# Reviewing a nanobody interface with the Pseudomonas carbon storage regulator

Target, the carbon storage regulator from Pseudomonas: MMILLDPGSGLAVNPQDISTMRIDQVQSYEGVVLLLQIRMRTGEQLTISGHRDRPVSLLHKQLLEAK

Starting nanobody (VHH): EVQLLESGGGEVQPGGSLRLSCAASGFTFSSFDMSWYRQAPGKQREWVSTIDTSGRIRYAESVKGRFTISRDNAKNTLYLQMSSLRAEDTAVYYCAAKREFLGFGRDEPGWSLYYWGQGTLVTVKP

Predicted complex (target, then binder):
Amino acid sequence: MMILLDPGSGLAVNPQDISTMRIDQVQSYEGVVLLLQIRMRTGEQLTISGHRDRPVSLLHKQLLEAK
Amino acid sequence: EVQLLESGGGEVQPGGSLRLSCAASGFTFSSFDMSWYRQAPGKQREWVSTIDTSGRIRYAESVKGRFTISRDNAKNTLYLQMSSLRAEDTAVYYCAAKREFLGFGRDEPGWSLYYWGQGTLVTVKP
Repeated sequence: MMILLDPGSGLAVNPQDISTMRIDQVQSYEGVVLLLQIRMRTGEQLTISGHRDRPVSLLHKQLLEAK
Repeated sequence: EVQLLESGGGEVQPGGSLRLSCAASGFTFSSFDMSWYRQAPGKQREWVSTIDTSGRIRYAESVKGRFTISRDNAKNTLYLQMSSLRAEDTAVYYCAAKREFLGFGRDEPGWSLYYWGQGTLVTVKP
């Protein structure tokens, strides 16, 4: 079952193809930004940031629950 | 396949200059905010500079006046001209592409996607 990550591009991910996930921090001009790092079983890596109304912790939970 | 390929790193004397390039493919380059980040050994990756889709530019305070970011949308290439280099600029420099967020005019905007390059090492030596 695919999860839509980006409506603008149509990017979607099958949670069954995820190898690892973690949340990292980076320092940005607006402060600390949280990034969800997703490694696919193919080795491809996706990095996702949230915005005010959609934090990456929400996406992280959705992907864990869909497995 | 999305690729970001950095080049131009190397060793340089204090006060020297380097120009980094990042060749992009596999996405619509002009639709992405482009950034440089850097990571020194044992430290968190930190933001250096951004040039957005409108051409607006921001710099970290530590590099203002010394670094110049630019993009060439026709060549799908991001650049960082670094001058007056100091020992603390030693790091692996990463190109990053962030898709500007597009809501569908609904109440469920999507998440933003980052793509990262593999990095190019800059070493400032005495």

The site combines target strands and loops. The binder's CDR3 runs alongside the target strand bearing T47 and S49, pairs with its backbone, and reaches target P7, H51, R54 and L59. The binder's framework and CDR2 meet a second patch, target V26 to Y29.

All structures and binding outcomes here are computational predictions, not measurements. Residues are numbered sequentially along each chain, without an antibody numbering scheme. Each mutant is made from, and compared with, the best design so far, called the working design.

## E108S and Y114M

Together, the CDR3 swaps E108S and Y114M are predicted to be neutral, and neither is kept. Binder position 108 only grazes the target with either residue. Y114 lies against target L35, T47 and S49, whereas methionine retains only the packing and backbone hydrogen bond with T47. Binder W111 gains target V56 while F104 loses target P7, so gains and losses may cancel.

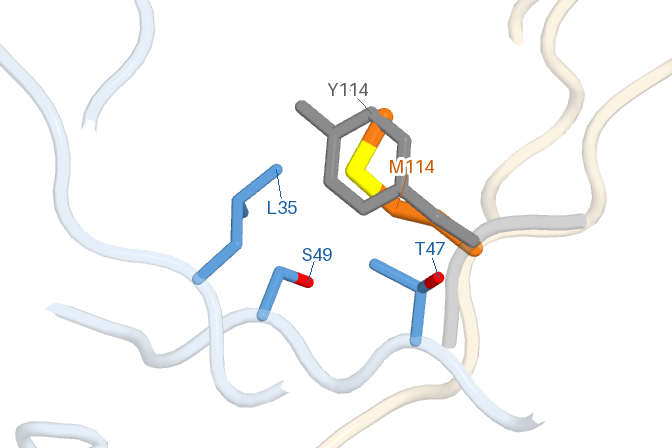
Y114M beside target L35, T47 and S49, with the old side chain in gray, the new one in orange and target residues in blue. These views use one predicted model apiece and draw its polar contacts as dashes; the text goes by what most predictions agree on, which may be fewer bonds.

## L102T

L102T, in CDR3, is predicted to be beneficial and enters the working design. Leucine only brushes target G8, while threonine's backbone hydrogen bonds to target D6 and G8. Neighboring binder F101 also settles against target L5. A smaller, polar residue probably lets the backbone approach this target loop more closely.

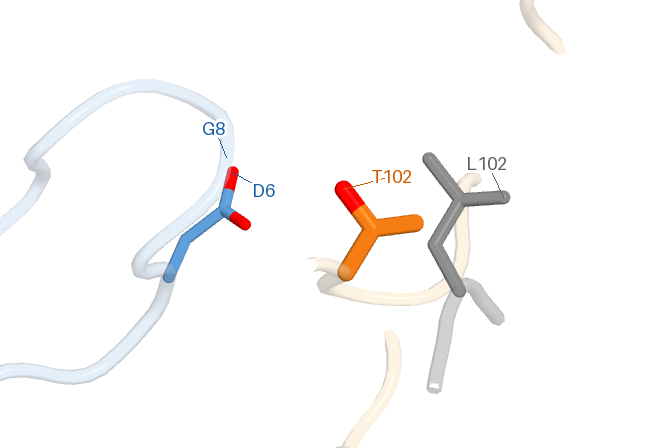
L102T with target D6 and G8.

## S112I

The CDR3 swap S112I is predicted to be beneficial and is carried forward. Isoleucine keeps serine's backbone hydrogen bond to target S49 and adds packing against S49 and H51. Binder E100 also engages target H51, and F104 reaches target L4. The added coverage appears to outweigh losses elsewhere, including hydrogen bonds from binder T102 and W111.

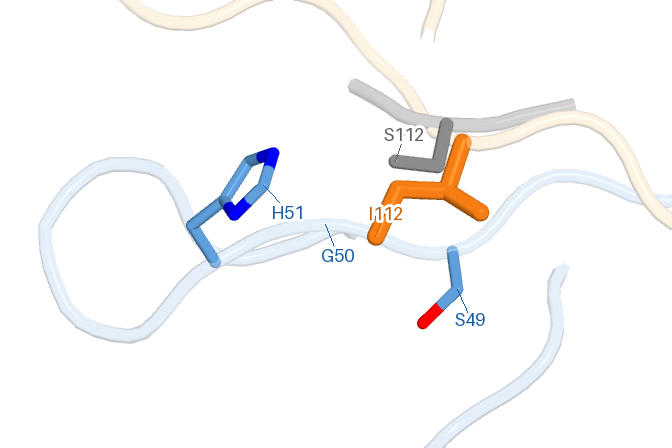
S112I with target S49, G50 and H51.

## P109L

P109L is predicted to be strongly deleterious, so the proline stays. This CDR3 residue rests on target H51, and its backbone hydrogen bonds to target R54. Leucine cannot be placed reliably in the modelled complex, leaving no contacts to explain the result.

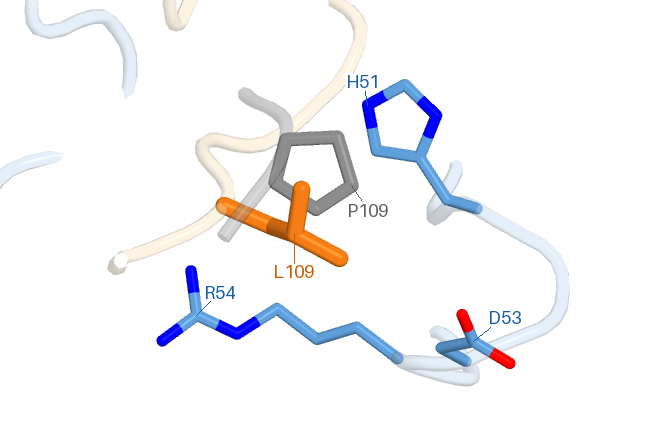
P109L with target H51, D53 and R54.

## F101L and R106P

Combining F101L and R106P in CDR3 is predicted to be beneficial, and both join the working design. The contacts do not explain why. Phenylalanine touches target L5, D6 and L11, leucine only D6, and neither residue at binder position 106 holds a lasting contact. Proline might stiffen the loop usefully, but the two effects cannot be separated.

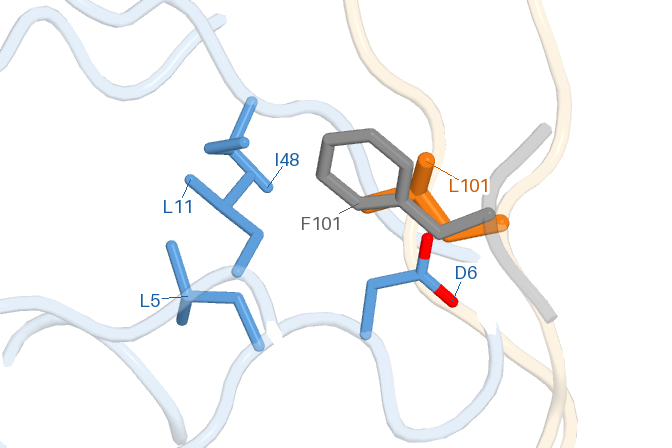
F101L with target L5, D6, L11 and I48.

## L101G

Reducing the side chain with L101G is predicted to be strongly deleterious, and leucine is retained. Glycine all but loses the packing on target D6. Framework contacts from R45 and W116 to the target's V26 patch also disappear, although new ones form, including a salt bridge from binder K98 to target E30. A more flexible CDR3 may let the whole nanobody shift.

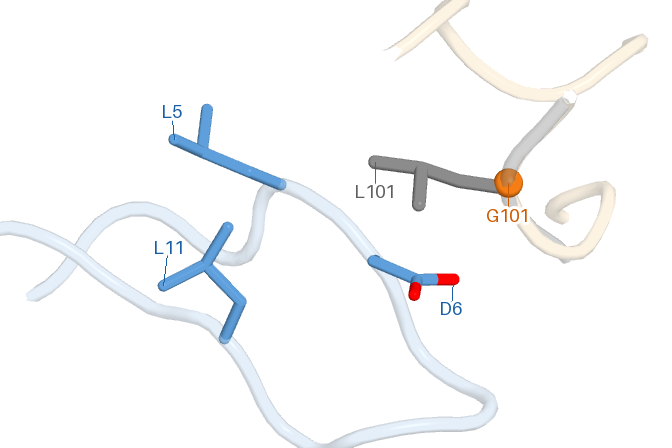
L101G with target L5, D6 and L11.

## F104R and I112F

The CDR3 mutant carrying F104R and I112F is predicted to be neutral and is not adopted. F104 contacts target L4, L5, P7 and R54. Arginine keeps P7 and hydrogen bonds to the L4 backbone, but brings its positive charge close to that of R54. Binder F112 preserves isoleucine's contacts and adds target G50. Either both swaps are tolerated or their effects offset each other.

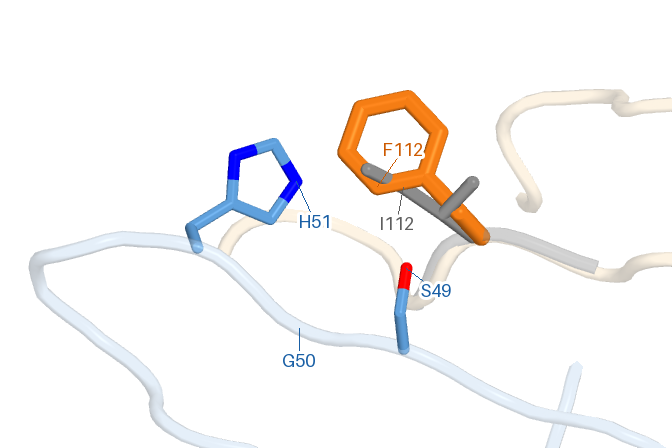
I112F with target S49, G50 and H51.

## L101P and Y114F

L101P with Y114F is predicted to be highly deleterious, leaving the working design unchanged. Proline gives up leucine's contact with target D6 and only skims H51. Phenylalanine, lacking tyrosine's hydroxyl, holds target T47 but loses L35 and S49. Binder F104 and W111 also change partners. A distorted loop, poorer coverage of the strand, or both could be responsible.

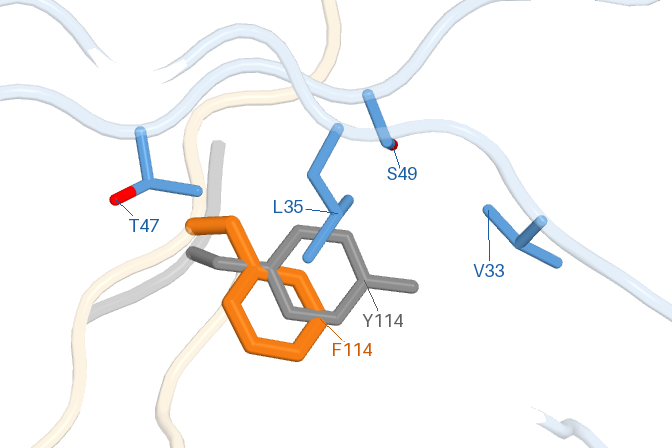
Y114F with target V33, L35, T47 and S49.

## W111V

On its own, the CDR3 swap W111V is predicted to be strongly deleterious and is dropped. Tryptophan spans target L5, I48, G50, R54, P55, V56 and L59, linking strands, loops and helix. Valine packs against only I48 and L59, with a new backbone hydrogen bond to target D6, while binder R99 and T102 lose side-chain bonds to that aspartate. Valine is hydrophobic but appears far too small for this largely nonpolar pocket.

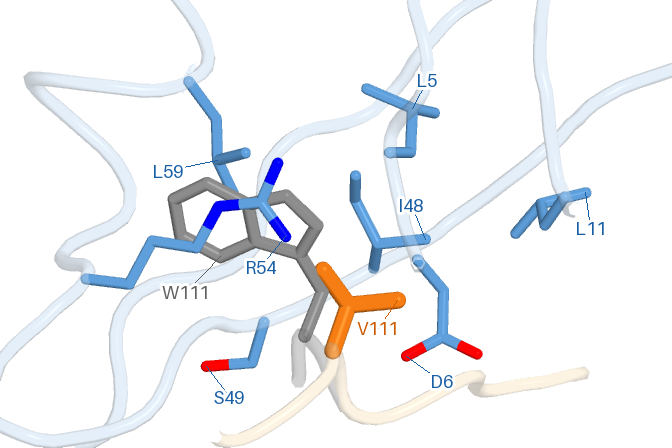
W111V with target L5, D6, L11, I48, S49, R54 and L59.

## I112V and Y114V

The paired swaps I112V and Y114V are predicted to be strongly deleterious, and neither is kept. The backbone hydrogen bonds to target S49 and T47 survive. However, binder position 112 loses target H51, and position 114 loses its packing on target L35 and S49. Valine generally suits strands, so the result suggests that side-chain reach matters here alongside backbone pairing.

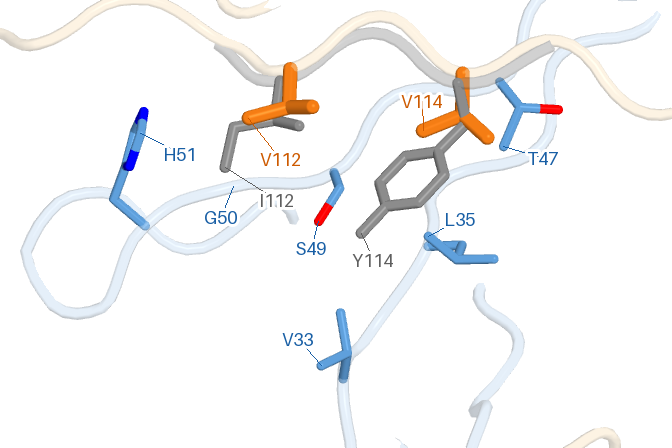
I112V and Y114V with target V33, L35, T47, S49, G50 and H51.

## T102H and I112S

T102H together with the reversion I112S is predicted to be neutral, so the working design stands. Serine keeps the backbone bond to target S49 but sheds the packing on S49 and H51. Histidine preserves threonine's hydrogen bonds to target D6 and extends its packing from G8 to D6 and P7. That gain may compensate for the missing isoleucine, though T102H is not tested alone.

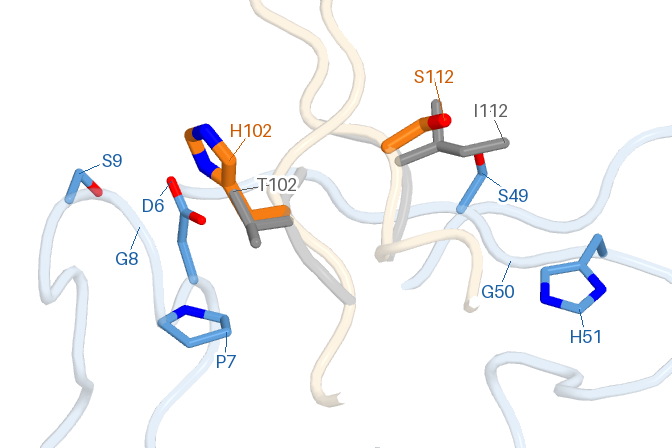
T102H and I112S with target D6 to S9 and S49 to H51.

## I112S and Y114M

Pairing I112S with Y114M is predicted to be highly deleterious, and the mutant is set aside. Both backbone bonds persist, but serine loses the packing on target S49 and H51, and methionine covers target T47 and S49 without reaching L35. Each swap appears earlier in a neutral pair, and the first mutant even contains both S112 and M114. Their cost therefore seems to depend on the rest of the loop.

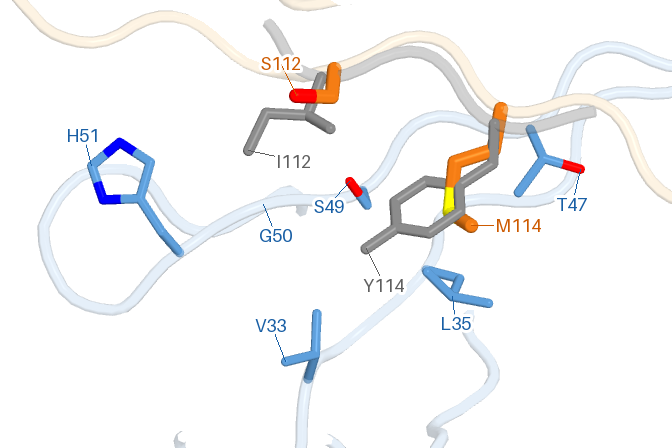
I112S and Y114M with target V33, L35, T47, S49, G50 and H51.

## F104V

F104V is predicted to be neutral, and phenylalanine remains. Valine keeps target P7 but gives up L4, L5 and R54, which suggests that those contacts add little. P7 is the packing partner shared by phenylalanine, arginine and valine at this position.

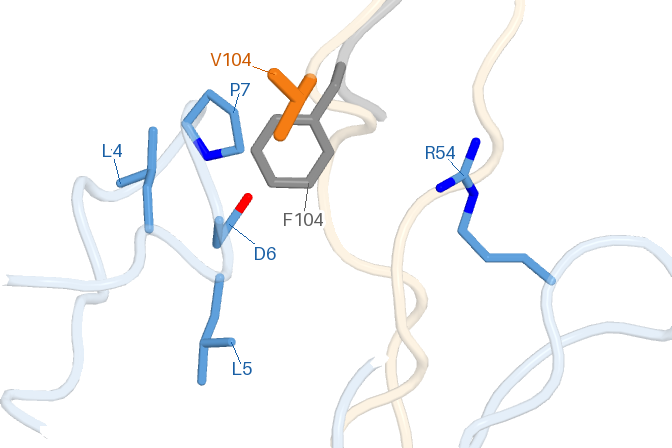
F104V with target L4, L5, D6, P7 and R54.

## R58A and R99N

Replacing two binder arginines, through R58A in CDR2 and R99N in CDR3, is predicted to be strongly deleterious. Both arginines stay. R58 lies against target Y29 and R99 forms a salt bridge with target D6, whereas neither replacement keeps a stable contact. Two separate parts of the interface lose support, and either loss could dominate.

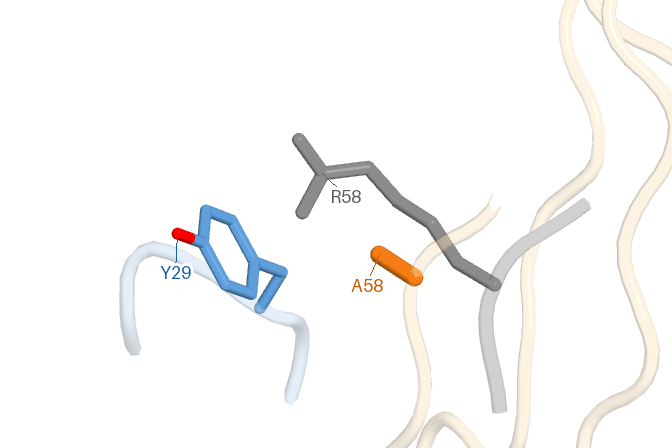
R58A with target Y29.

## E100P and I112S

The CDR3 combination E100P and I112S is predicted to be strongly deleterious and is discarded. Proline loses glutamate's marginal contact with target H51, serine retains only its backbone bond to target S49, and binder W111 slips off target L5 and G50. Since I112S is tolerated alongside T102H, the difference may reflect strain from proline, the absence of histidine's extra packing, or both.

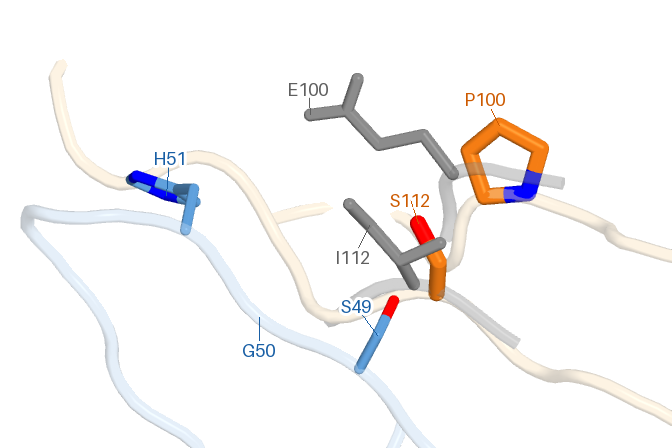
E100P and I112S with target S49, G50 and H51.

## D107G and P109M

D107G and P109M, both in CDR3, are together predicted to be beneficial and enter the working design. Binder position 107 makes no lasting contact before or after. Methionine keeps proline's packing on target H51 but loses the backbone hydrogen bond to target R54, so these contacts do not account for the gain. Given the P109L result, simply removing proline is an unlikely explanation. Glycine may relax the loop, or unbranched methionine may fit where leucine does not.

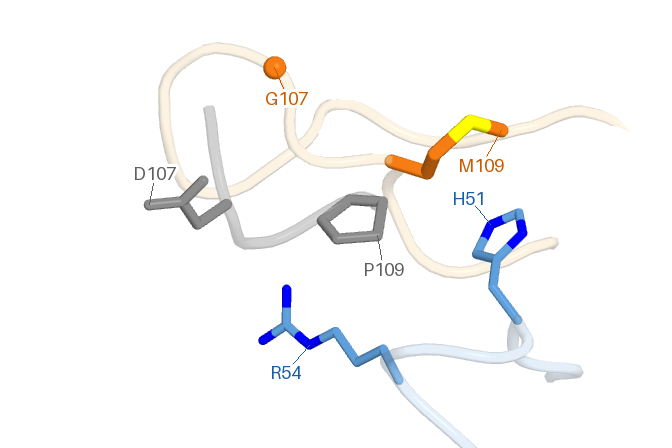
D107G and P109M with target H51 and R54.

## G103N

G103N, in CDR3, is predicted to be highly deleterious, so glycine is kept. Its faint contact with target P7 disappears, while binder L101 gains target L5 and M109 gains a backbone bond to target R54. These small changes do not explain so large an effect. The loop may need glycine's compactness or backbone freedom here.

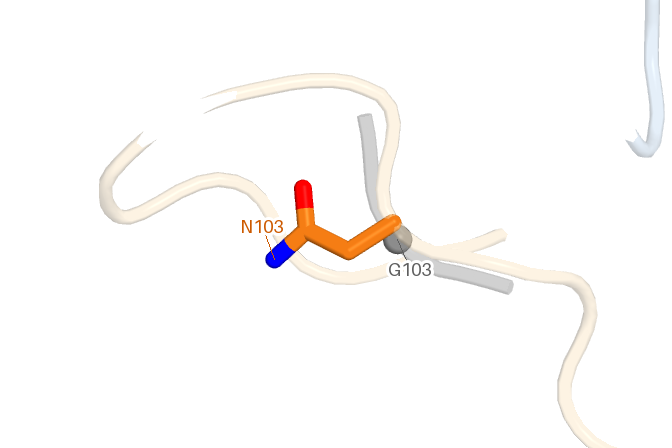
G103N, with no target residue close enough to be drawn.

## The resulting design: F101L, L102T, R106P, D107G, P109M and S112I

The best design overall is: EVQLLESGGGEVQPGGSLRLSCAASGFTFSSFDMSWYRQAPGKQREWVSTIDTSGRIRYAESVKGRFTISRDNAKNTLYLQMSSLRAEDTAVYYCAAKRELTGFGPGEMGWILYYWGQGTLVTVKP

Its six swaps all lie in CDR3. Together they are predicted to be strongly beneficial relative to the start, and the interface is modelled with confidence.

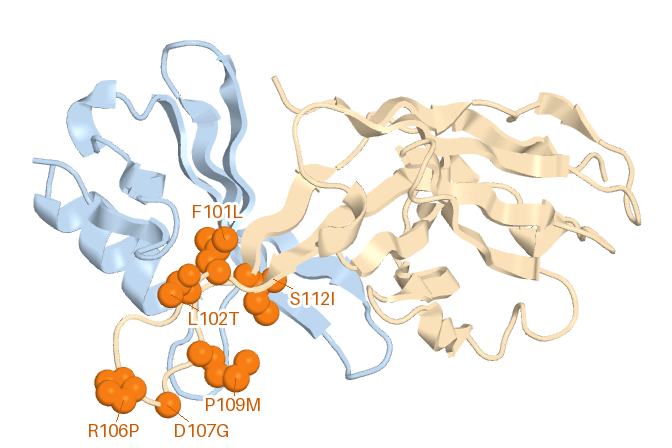
The whole final complex, with the target in pale blue, the binder in pale orange and side chains that differ from the start as orange spheres.

## What this target wants from a binder

The predictions favor a CDR3 that pairs its backbone with target T47 and S49 and covers the surrounding surface with substantial side chains. Binder W111 is the clearest anchor, placing a large aromatic ring among target L5, I48, V56 and L59. Position 112 favors a hydrophobic residue that reaches target H51, such as isoleucine. Tyrosine is the best-supported choice at 114, where no replacement tried reaches target L35, although all that evidence comes from paired swaps.

Near target D6 to G8, the predictions favor leucine at binder position 101, a polar hydrogen-bonding residue such as threonine at 102, and glycine at 103. Position 104 is more permissive. Binder Y37, R45, W47 and W116 hold the target's V26 to Y29 patch in the model, but remain untested. Binder R58 and R99 are best retained until their roles are separated.

The changes to avoid, on these predictions, are shrinking W111, trimming 112 and 114 together, replacing G103 with asparagine, and making L101G or P109L alone. Proline at 100 or 101 is also suspect. Contacts are an incomplete guide throughout, so loop shape probably deserves as much attention as the side chains that face the target.